The target was a DUF982 domain-containing protein from the Rhizobium/Agrobacterium group, or possibly one domain of it. The binding site combined a helical surface with an adjoining strand, a loop and the C-terminal tail. All structures and outcomes described here came from computational prediction, and no binding was measured experimentally.

Target sequence: MTSDVTEANDAVWSSPVRVRVGYGFPETIRGPREALEYLNWRWPVREGTYYIKALKECAACLQRKLPLENVRETFVLASIEAKMLN

Starting binder, an 80-residue minibinder: SLEEEIEFFREALEQLRKDQKEYEKEIRKYLKEIEEKRKKGESSEEARRKFSKTLDNLMSAGEDYRAAERRLRALEEELQ

Computed backbone of the complex, before any changes:
């Protein structure tokens, strides 16, 4: 019996990251695809060492060039940098 | 009293902010440990578990902060 394996585009982290922009509801980011979308379209400031690193790493992860959990770590740092874990 | 409740929440917010800053320091420490173990070819599993736990704590503290802040503002408005 074969099980369905999630492709890189739909890969999810072992644990999600909850982020919030301004006074909105926290949103649950489950993996690199959602993180990249958030970094591109929902991020409050498009600058910062970890922001740039997270952009590059999410894109690389979607191309299967980087481990999934390493990218989560960088995304957390970018979120702290942008004050989105408050 | 209303004033006593206000002071309670002000102190709680201050402590939660301190907790958040400490959790952020811990996260940076554990990520450094993960990188160091990776460079040495050692297992980073323990450090990654600590990172994940600390991140959960940080996110929970943020939720608590926002809830307490809403309560404090409502109390301050009532005092007006």
């Amino acid at each position: 019996m074969t099980s369905d394996v999630t492709e890189a585009n739909d890969a999810v982290w072992s644990s999600p990251v909850r982020v919030r922009v301004g006074y909105g509801f926290p949103e649950t980011i489950r993996g690199p695809r959602e993180a990249l979308e958030y970094l591109n379209w929902r991020w409050p400031v498009r600058e910062g060492t970890y922001y740039i690193k997270a952009l590059k790493e999410c894109a690389a992860c979607l191309q299967r060039k980087l481990p999934l959990e390493n990218v989560r770590e960088t995304f957390v740092l970018a979120s702290i940098e942008a004050k989105m874990l408050n | 009293s209303l004033e006593e409740e206000i002071e309670f929440f002000r102190e709680a917010l201050e402590q939660l902010r301190k907790d958040q800053k400490e959790y952020e320091k811990e996260i940076r420490k554990y990520l450094k440990e993960i990188e160091e173990k990776r460079k040495k070819g050692e297992s980073s599993e323990e450090a990654r578990r600590k990172f994940s736990k600390t991140l959960d704590n940080l996110m929970s503290a943020g939720e608590d902060y926002r809830a307490a802040e809403r309560r404090l503002r409502a109390l301050e408005e009532e005092l007006q």

The starting binder approached the target with two helices. On the first, Glu24 and Ile27 lay against target Ile80, Leu31 met target Glu73 and Leu77, and Arg38 hydrogen-bonded to target Asn70. On the second, Arg48 formed a salt bridge with target Glu73, while Phe51, Leu55 and Leu58 covered a patch including target Val76 and Leu85. Each design was made from, and compared with, the best one so far, called the incumbent. All changes were in the binder.

The first design changed serine 60 to tryptophan and arginine 66 to asparagine, and was predicted to be severely damaging. Ser60 had made no stable target contact. Arg66 had rested against target Arg20, despite their like charges, and hydrogen-bonded to the backbone of target Asn86. The variant could not be placed reliably on the target. Asparagine may have been too short to replace that packing, but the bulky tryptophan could also have been responsible.

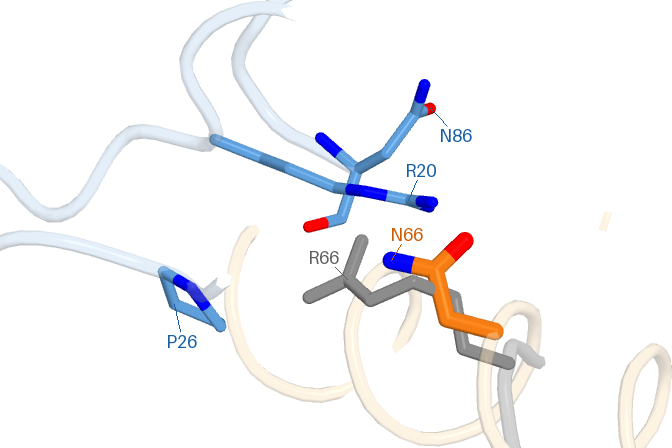
Arginine 66 to asparagine near target Arg20, Pro26 and Asn86, with the old side chain in gray, the new one in orange and target residues in blue. Throughout, dashed lines are the polar contacts of just the one model drawn; only those that persist from model to model count as bonds in the text.

Changing isoleucine 34 to methionine together with arginine 66 to alanine was also predicted to be highly damaging, and left no dependable binding mode. Ile34 had only grazed target Glu73. Alanine removed most of the side chain at position 66, which again suggested a need for reach there, although the methionine confounded that reading.

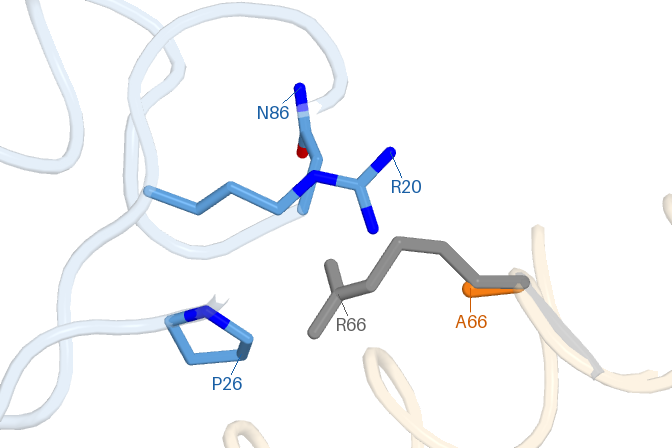
Arginine 66 to alanine, overlaid on the incumbent's pose, with target Arg20, Pro26 and Asn86.

Isoleucine 34 to tyrosine, made alone, was predicted to be strongly damaging. The complex became uncertain, which the marginal contact of Ile34 with target Glu73 did not explain. An aromatic ring may have crowded the interface or disturbed the packing between the binder's helices.

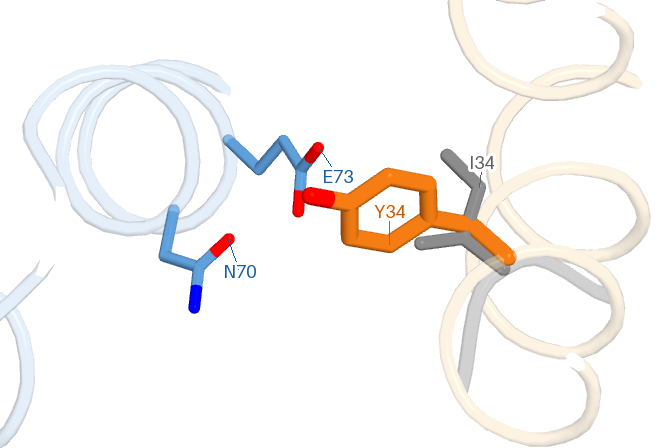
Isoleucine 34 to tyrosine, overlaid on the incumbent's pose, with target Asn70 and Glu73.

The next design changed leucine 55 to methionine and was predicted to be very damaging. Leu55 had sat against target Val76, and no reliable arrangement emerged with methionine. Since both are hydrophobic, the branched shape of leucine probably mattered as well as its nonpolar character.

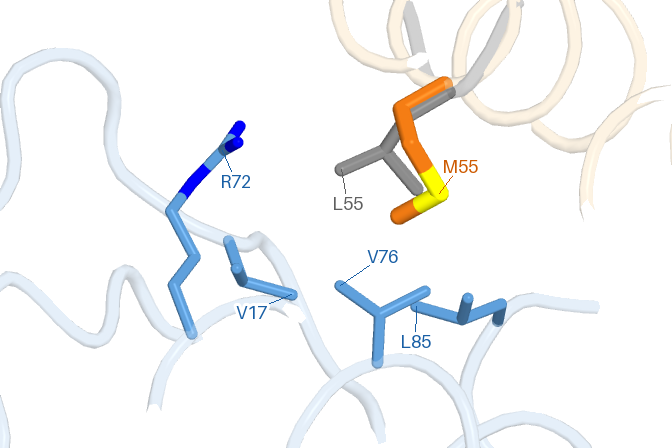
Leucine 55 to methionine, overlaid on the incumbent's pose, with target Val17, Arg72, Val76 and Leu85.

For arginine 17 to glycine, the predicted effect was severely damaging. Arg17 had only brushed target Asn86, yet the variant had no well-defined position on the target. Glycine favors helices poorly, so a less stable first helix was a plausible cause.

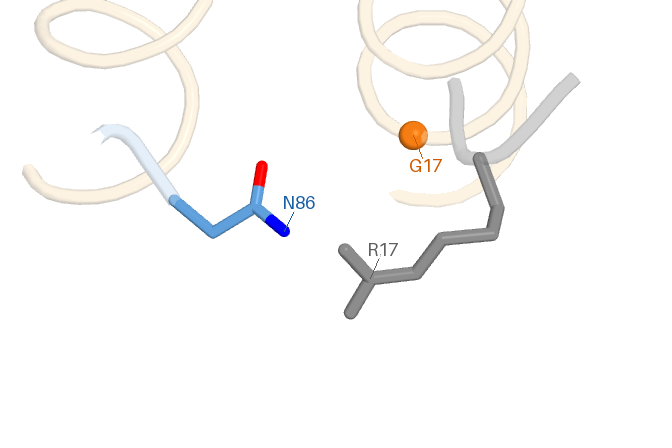
Arginine 17 to glycine, with target Asn86.

Glutamine 20 to tryptophan, combined with glutamate 24 to lysine, was predicted to be highly damaging. Gln20 had lain at the fringe of target Asn86, and Glu24 against target Ile80. No trustworthy complex resulted, and the added bulk could not be separated from the charge reversal as a cause.

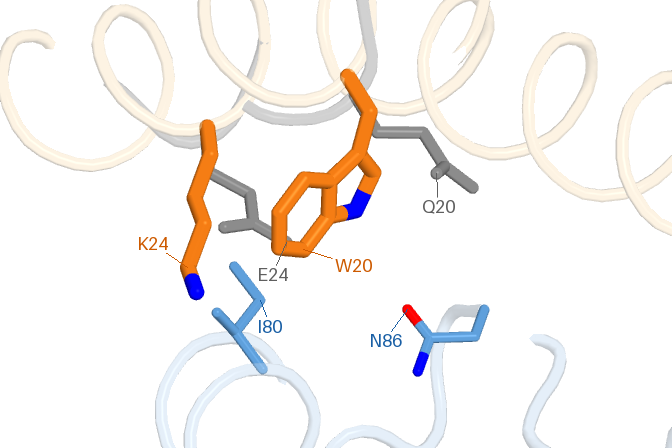
Glutamine 20 to tryptophan and glutamate 24 to lysine, overlaid on the incumbent's pose, with target Ile80 and Asn86.

A design changing glutamate 35 to arginine and methionine 59 to serine was predicted to be advantageous and became the incumbent. Glu35 had made no lasting contact, whereas Arg35 formed a salt bridge with target Glu73 and a hydrogen bond to target Thr74, though it also approached the positive target Lys53. Ser59 gave up the methionine's packing on target Val17 and Arg18, retaining only a light touch on Arg18, and binder Phe51 lost contact with Glu73. Charge pairing at Glu73 offered a likely explanation, but neither change was tested alone.

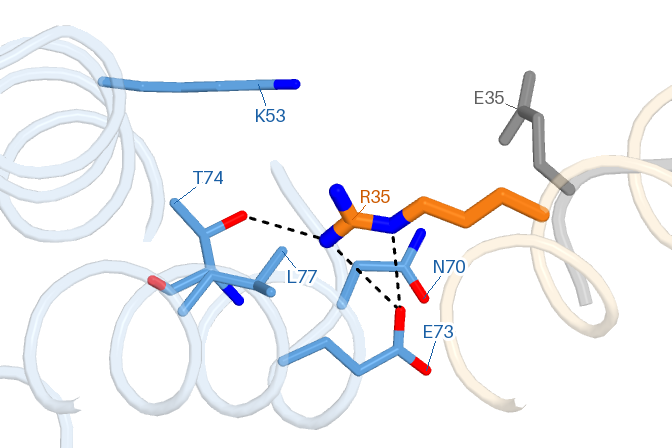
Glutamate 35 to arginine, with target Lys53, Asn70, Glu73, Thr74 and Leu77.

Arginine 38 to lysine with glutamate 69 to glutamine was predicted to be strongly damaging, and the binder's placement became unreliable. In the incumbent, Arg38 engaged target Asn70 by a hydrogen bond and target Glu73 by a salt bridge, while binder Glu69 only skimmed target Tyr23. Lysine keeps the charge but lacks arginine's broad hydrogen-bonding group, which may have mattered. Neutralizing binder Glu69 could equally have contributed.

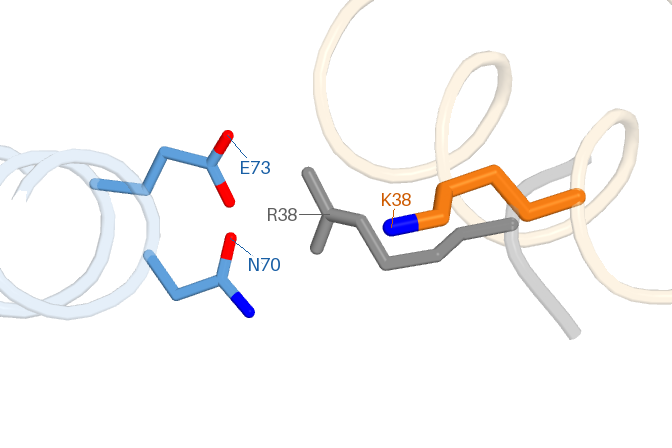
Arginine 38 to lysine, overlaid on the incumbent's pose, with target Asn70 and Glu73.

Changing leucine 55 to glutamine and leucine 58 to tyrosine was predicted to be severely damaging. These leucines had covered target Val76 and Leu85, respectively, and no credible complex formed without them. A polar amide and a larger ring probably suited this nonpolar patch poorly, though their effects were not separated.

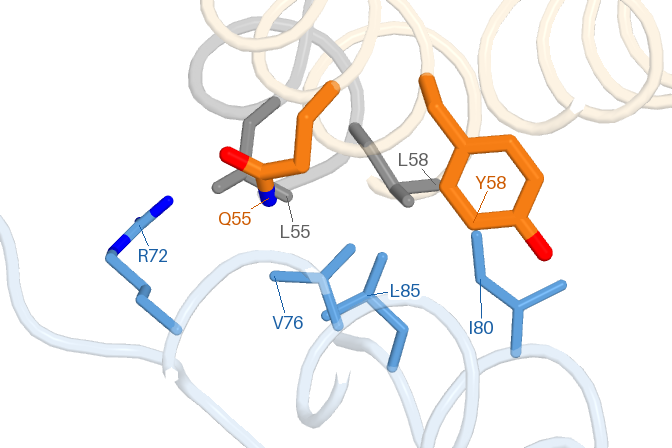
Leucine 55 to glutamine and leucine 58 to tyrosine, with target Arg72, Val76, Ile80 and Leu85.

Arginine 66 to tyrosine was predicted to be advantageous, and this design replaced the incumbent. Arg66 had packed against target Arg20 and Pro26, but had placed a positive charge near target Arg18 and Arg20. Tyr66 gave up the hydrogen bond to the backbone of target Asn86, kept the packing and extended it to target Phe25. Binder Leu55 also gained contact with target Leu85. The ring appeared to relieve repulsion while supplying bulk that the earlier asparagine and alanine lacked.

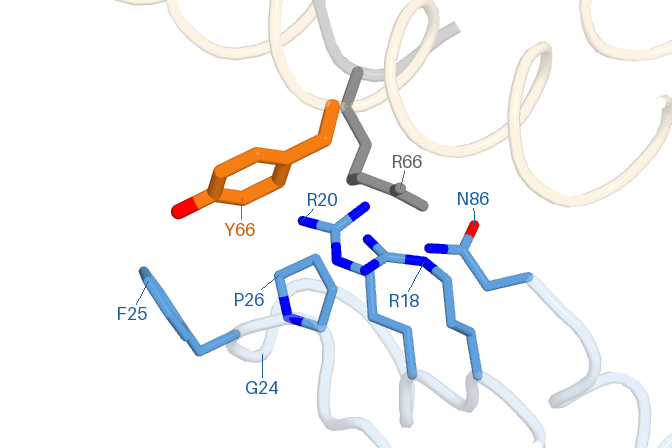
Arginine 66 to tyrosine, with target Arg18, Arg20, Gly24, Phe25, Pro26 and Asn86.

At the neighboring position, tyrosine 65 to glutamine was predicted to be advantageous and was carried forward. Tyr65 had scarcely reached target Arg20, whereas Gln65 hydrogen-bonded to target Asn86. A flexible amide seemed better suited to the polar end of the target chain, even though binder Arg28 lost its packing on target Ile80.

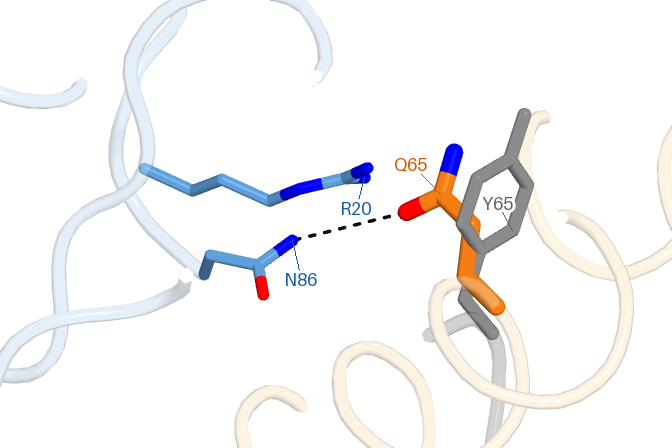
Tyrosine 65 to glutamine, with target Arg20 and Asn86.

Glutamate 63 to aspartate was predicted to be tolerated, with essentially no net effect, so the incumbent stayed. Both acids formed a salt bridge with target Arg18, suggesting that length mattered little there. Binder Arg28 regained target Ile80 and binder Arg48 paired with target Glu69, without evident benefit.

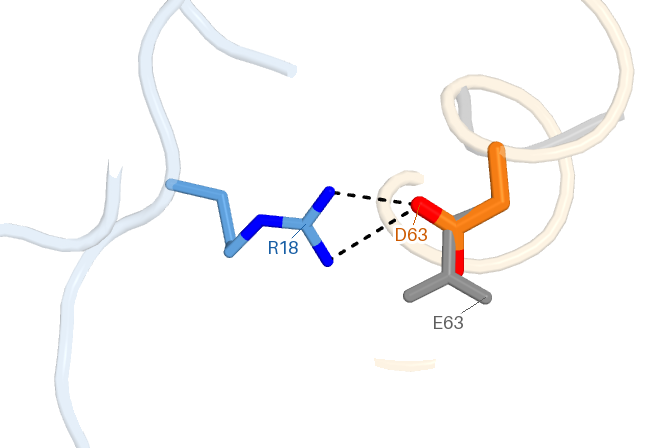
Glutamate 63 to aspartate, with target Arg18.

The design changing glutamine 20 to lysine and serine 52 to asparagine was predicted to be advantageous and took over as incumbent. Gln20 had hydrogen-bonded to the backbone of target Leu85, and Lys20 bonded to target Asn86 instead, where a positive charge may have suited the nearby C-terminus. Ser52 had no persistent contact, but the longer Asn52 hydrogen-bonded to target Arg72. Binder Arg28 again rested on target Ile80. Either change, or both, could have produced the gain.

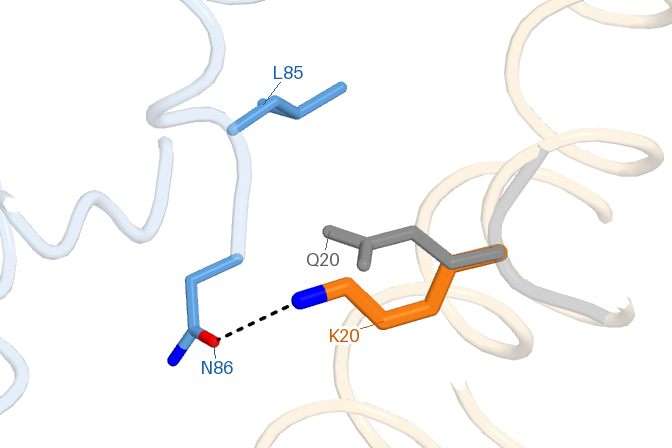
Glutamine 20 to lysine, with target Leu85 and Asn86.

Asparagine 52 to glutamate was predicted to be tolerated but about neutral, and was not retained. The hydrogen bond to target Arg72 became a salt bridge, while binder Arg48 came close to that same arginine. The new repulsion may have offset the attraction.

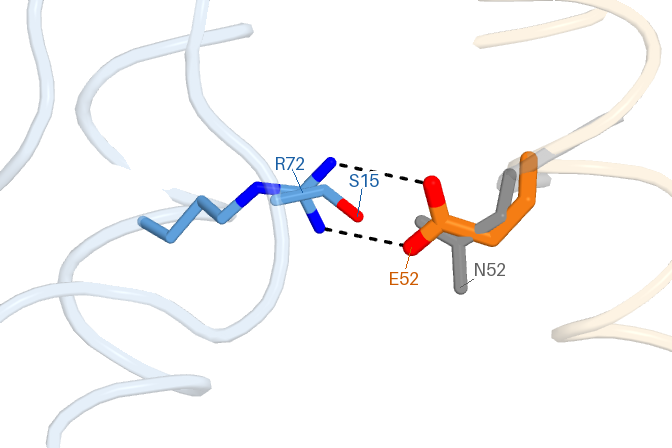
Asparagine 52 to glutamate, with target Ser15 and Arg72.

When lysine 20 was changed to leucine, the result was predicted to be damaging. The hydrogen bond to target Asn86 disappeared, and leucine found no consistent contact. Binder Gln65 gained hydrogen bonds to target Arg20 and Asn86, but these did not compensate, which supported a role for a polar donor at binder position 20.

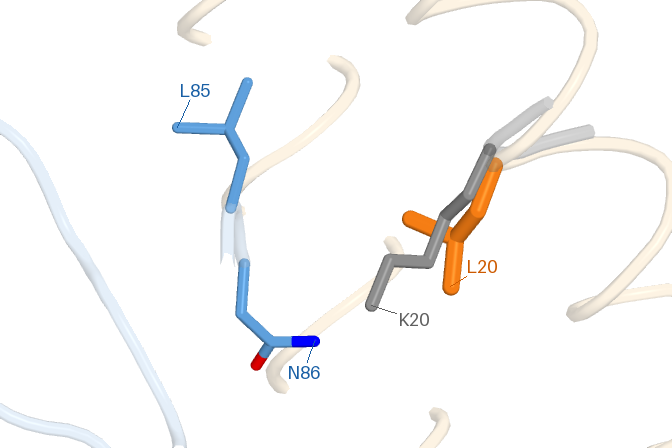
Lysine 20 to leucine, with target Leu85 and Asn86.

Asparagine 52 to tryptophan with glutamate 69 to tryptophan was predicted to be strongly damaging. Trp52 lost the hydrogen bond to target Arg72 and only grazed that residue and target Glu69. Trp69 kept the packing on target Tyr23 but lost the salt bridge with target Arg20. Elsewhere, binder Lys20 exchanged target Asn86 for the Leu85 backbone and neared target Arg20, to which binder Gln65 now bonded. Binder Ser59 lost its bond to the Asn86 backbone, and binder Tyr66 its packing on Arg20. The rings apparently displaced useful polar contacts, though neither could be blamed individually.

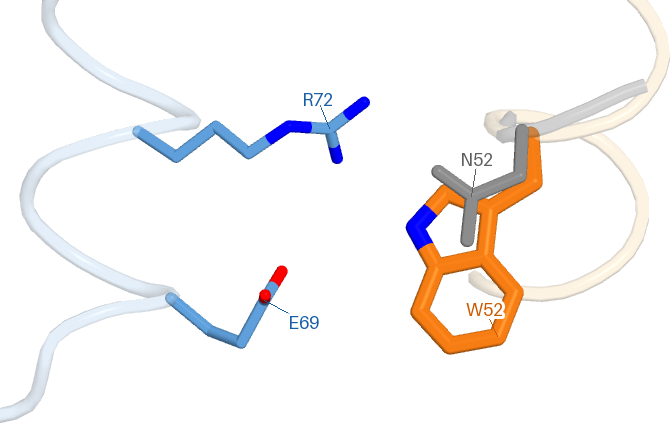
Asparagine 52 to tryptophan, with target Glu69 and Arg72.

The best design overall carried Lys20, Arg35, Asn52, Ser59, Gln65 and Tyr66. It was predicted to be far better than the starting binder, with a confidently modelled interface.

Final binder: SLEEEIEFFREALEQLRKDKKEYEKEIRKYLKEIREKRKKGESSEEARRKFNKTLDNLSSAGEDQYAAERRLRALEEELQ

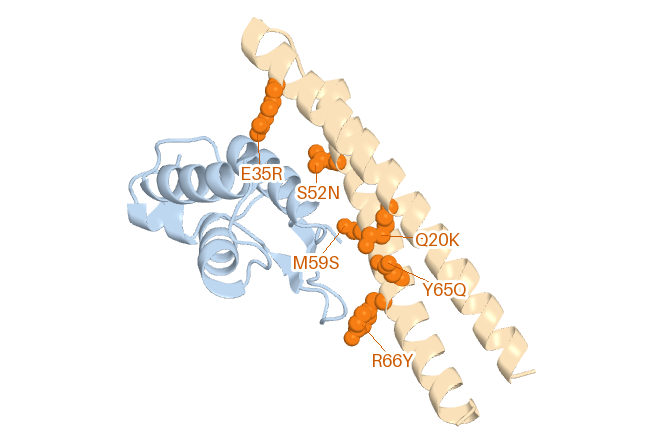
The final complex, with the target in pale blue, the binder in pale orange and side chains differing from the start as orange spheres.

The predictions favored a nonpolar center bordered by matched polar groups. Binder Phe51, Leu55 and Leu58 covered target Val76 and Leu85, while binder Glu24, Ile27, Arg28 and Leu31 lay along target Ile80 and Leu77. Target Glu73 was best served by arginines at binder positions 35, 38 and 48. Target Arg72 accepted an amide or an acid at position 52. The target's Arg20, Phe25 and Pro26 favored a neutral aromatic at position 66, with binder Glu69 pairing with Arg20, and either acid served at position 63. The target's tail favored polar partners, namely Lys20, Ser59 and Gln65, although the Gln65 bond did not persist in the final model.

The predictions argued against glycine at binder position 17, leucine at 20, tyrosine at 34 and even a conservative replacement of Leu55. On the weaker evidence of paired changes, they also disfavored short side chains at 66, replacement of Arg38 or Leu58, and tryptophan in place of the polar residues around the rim.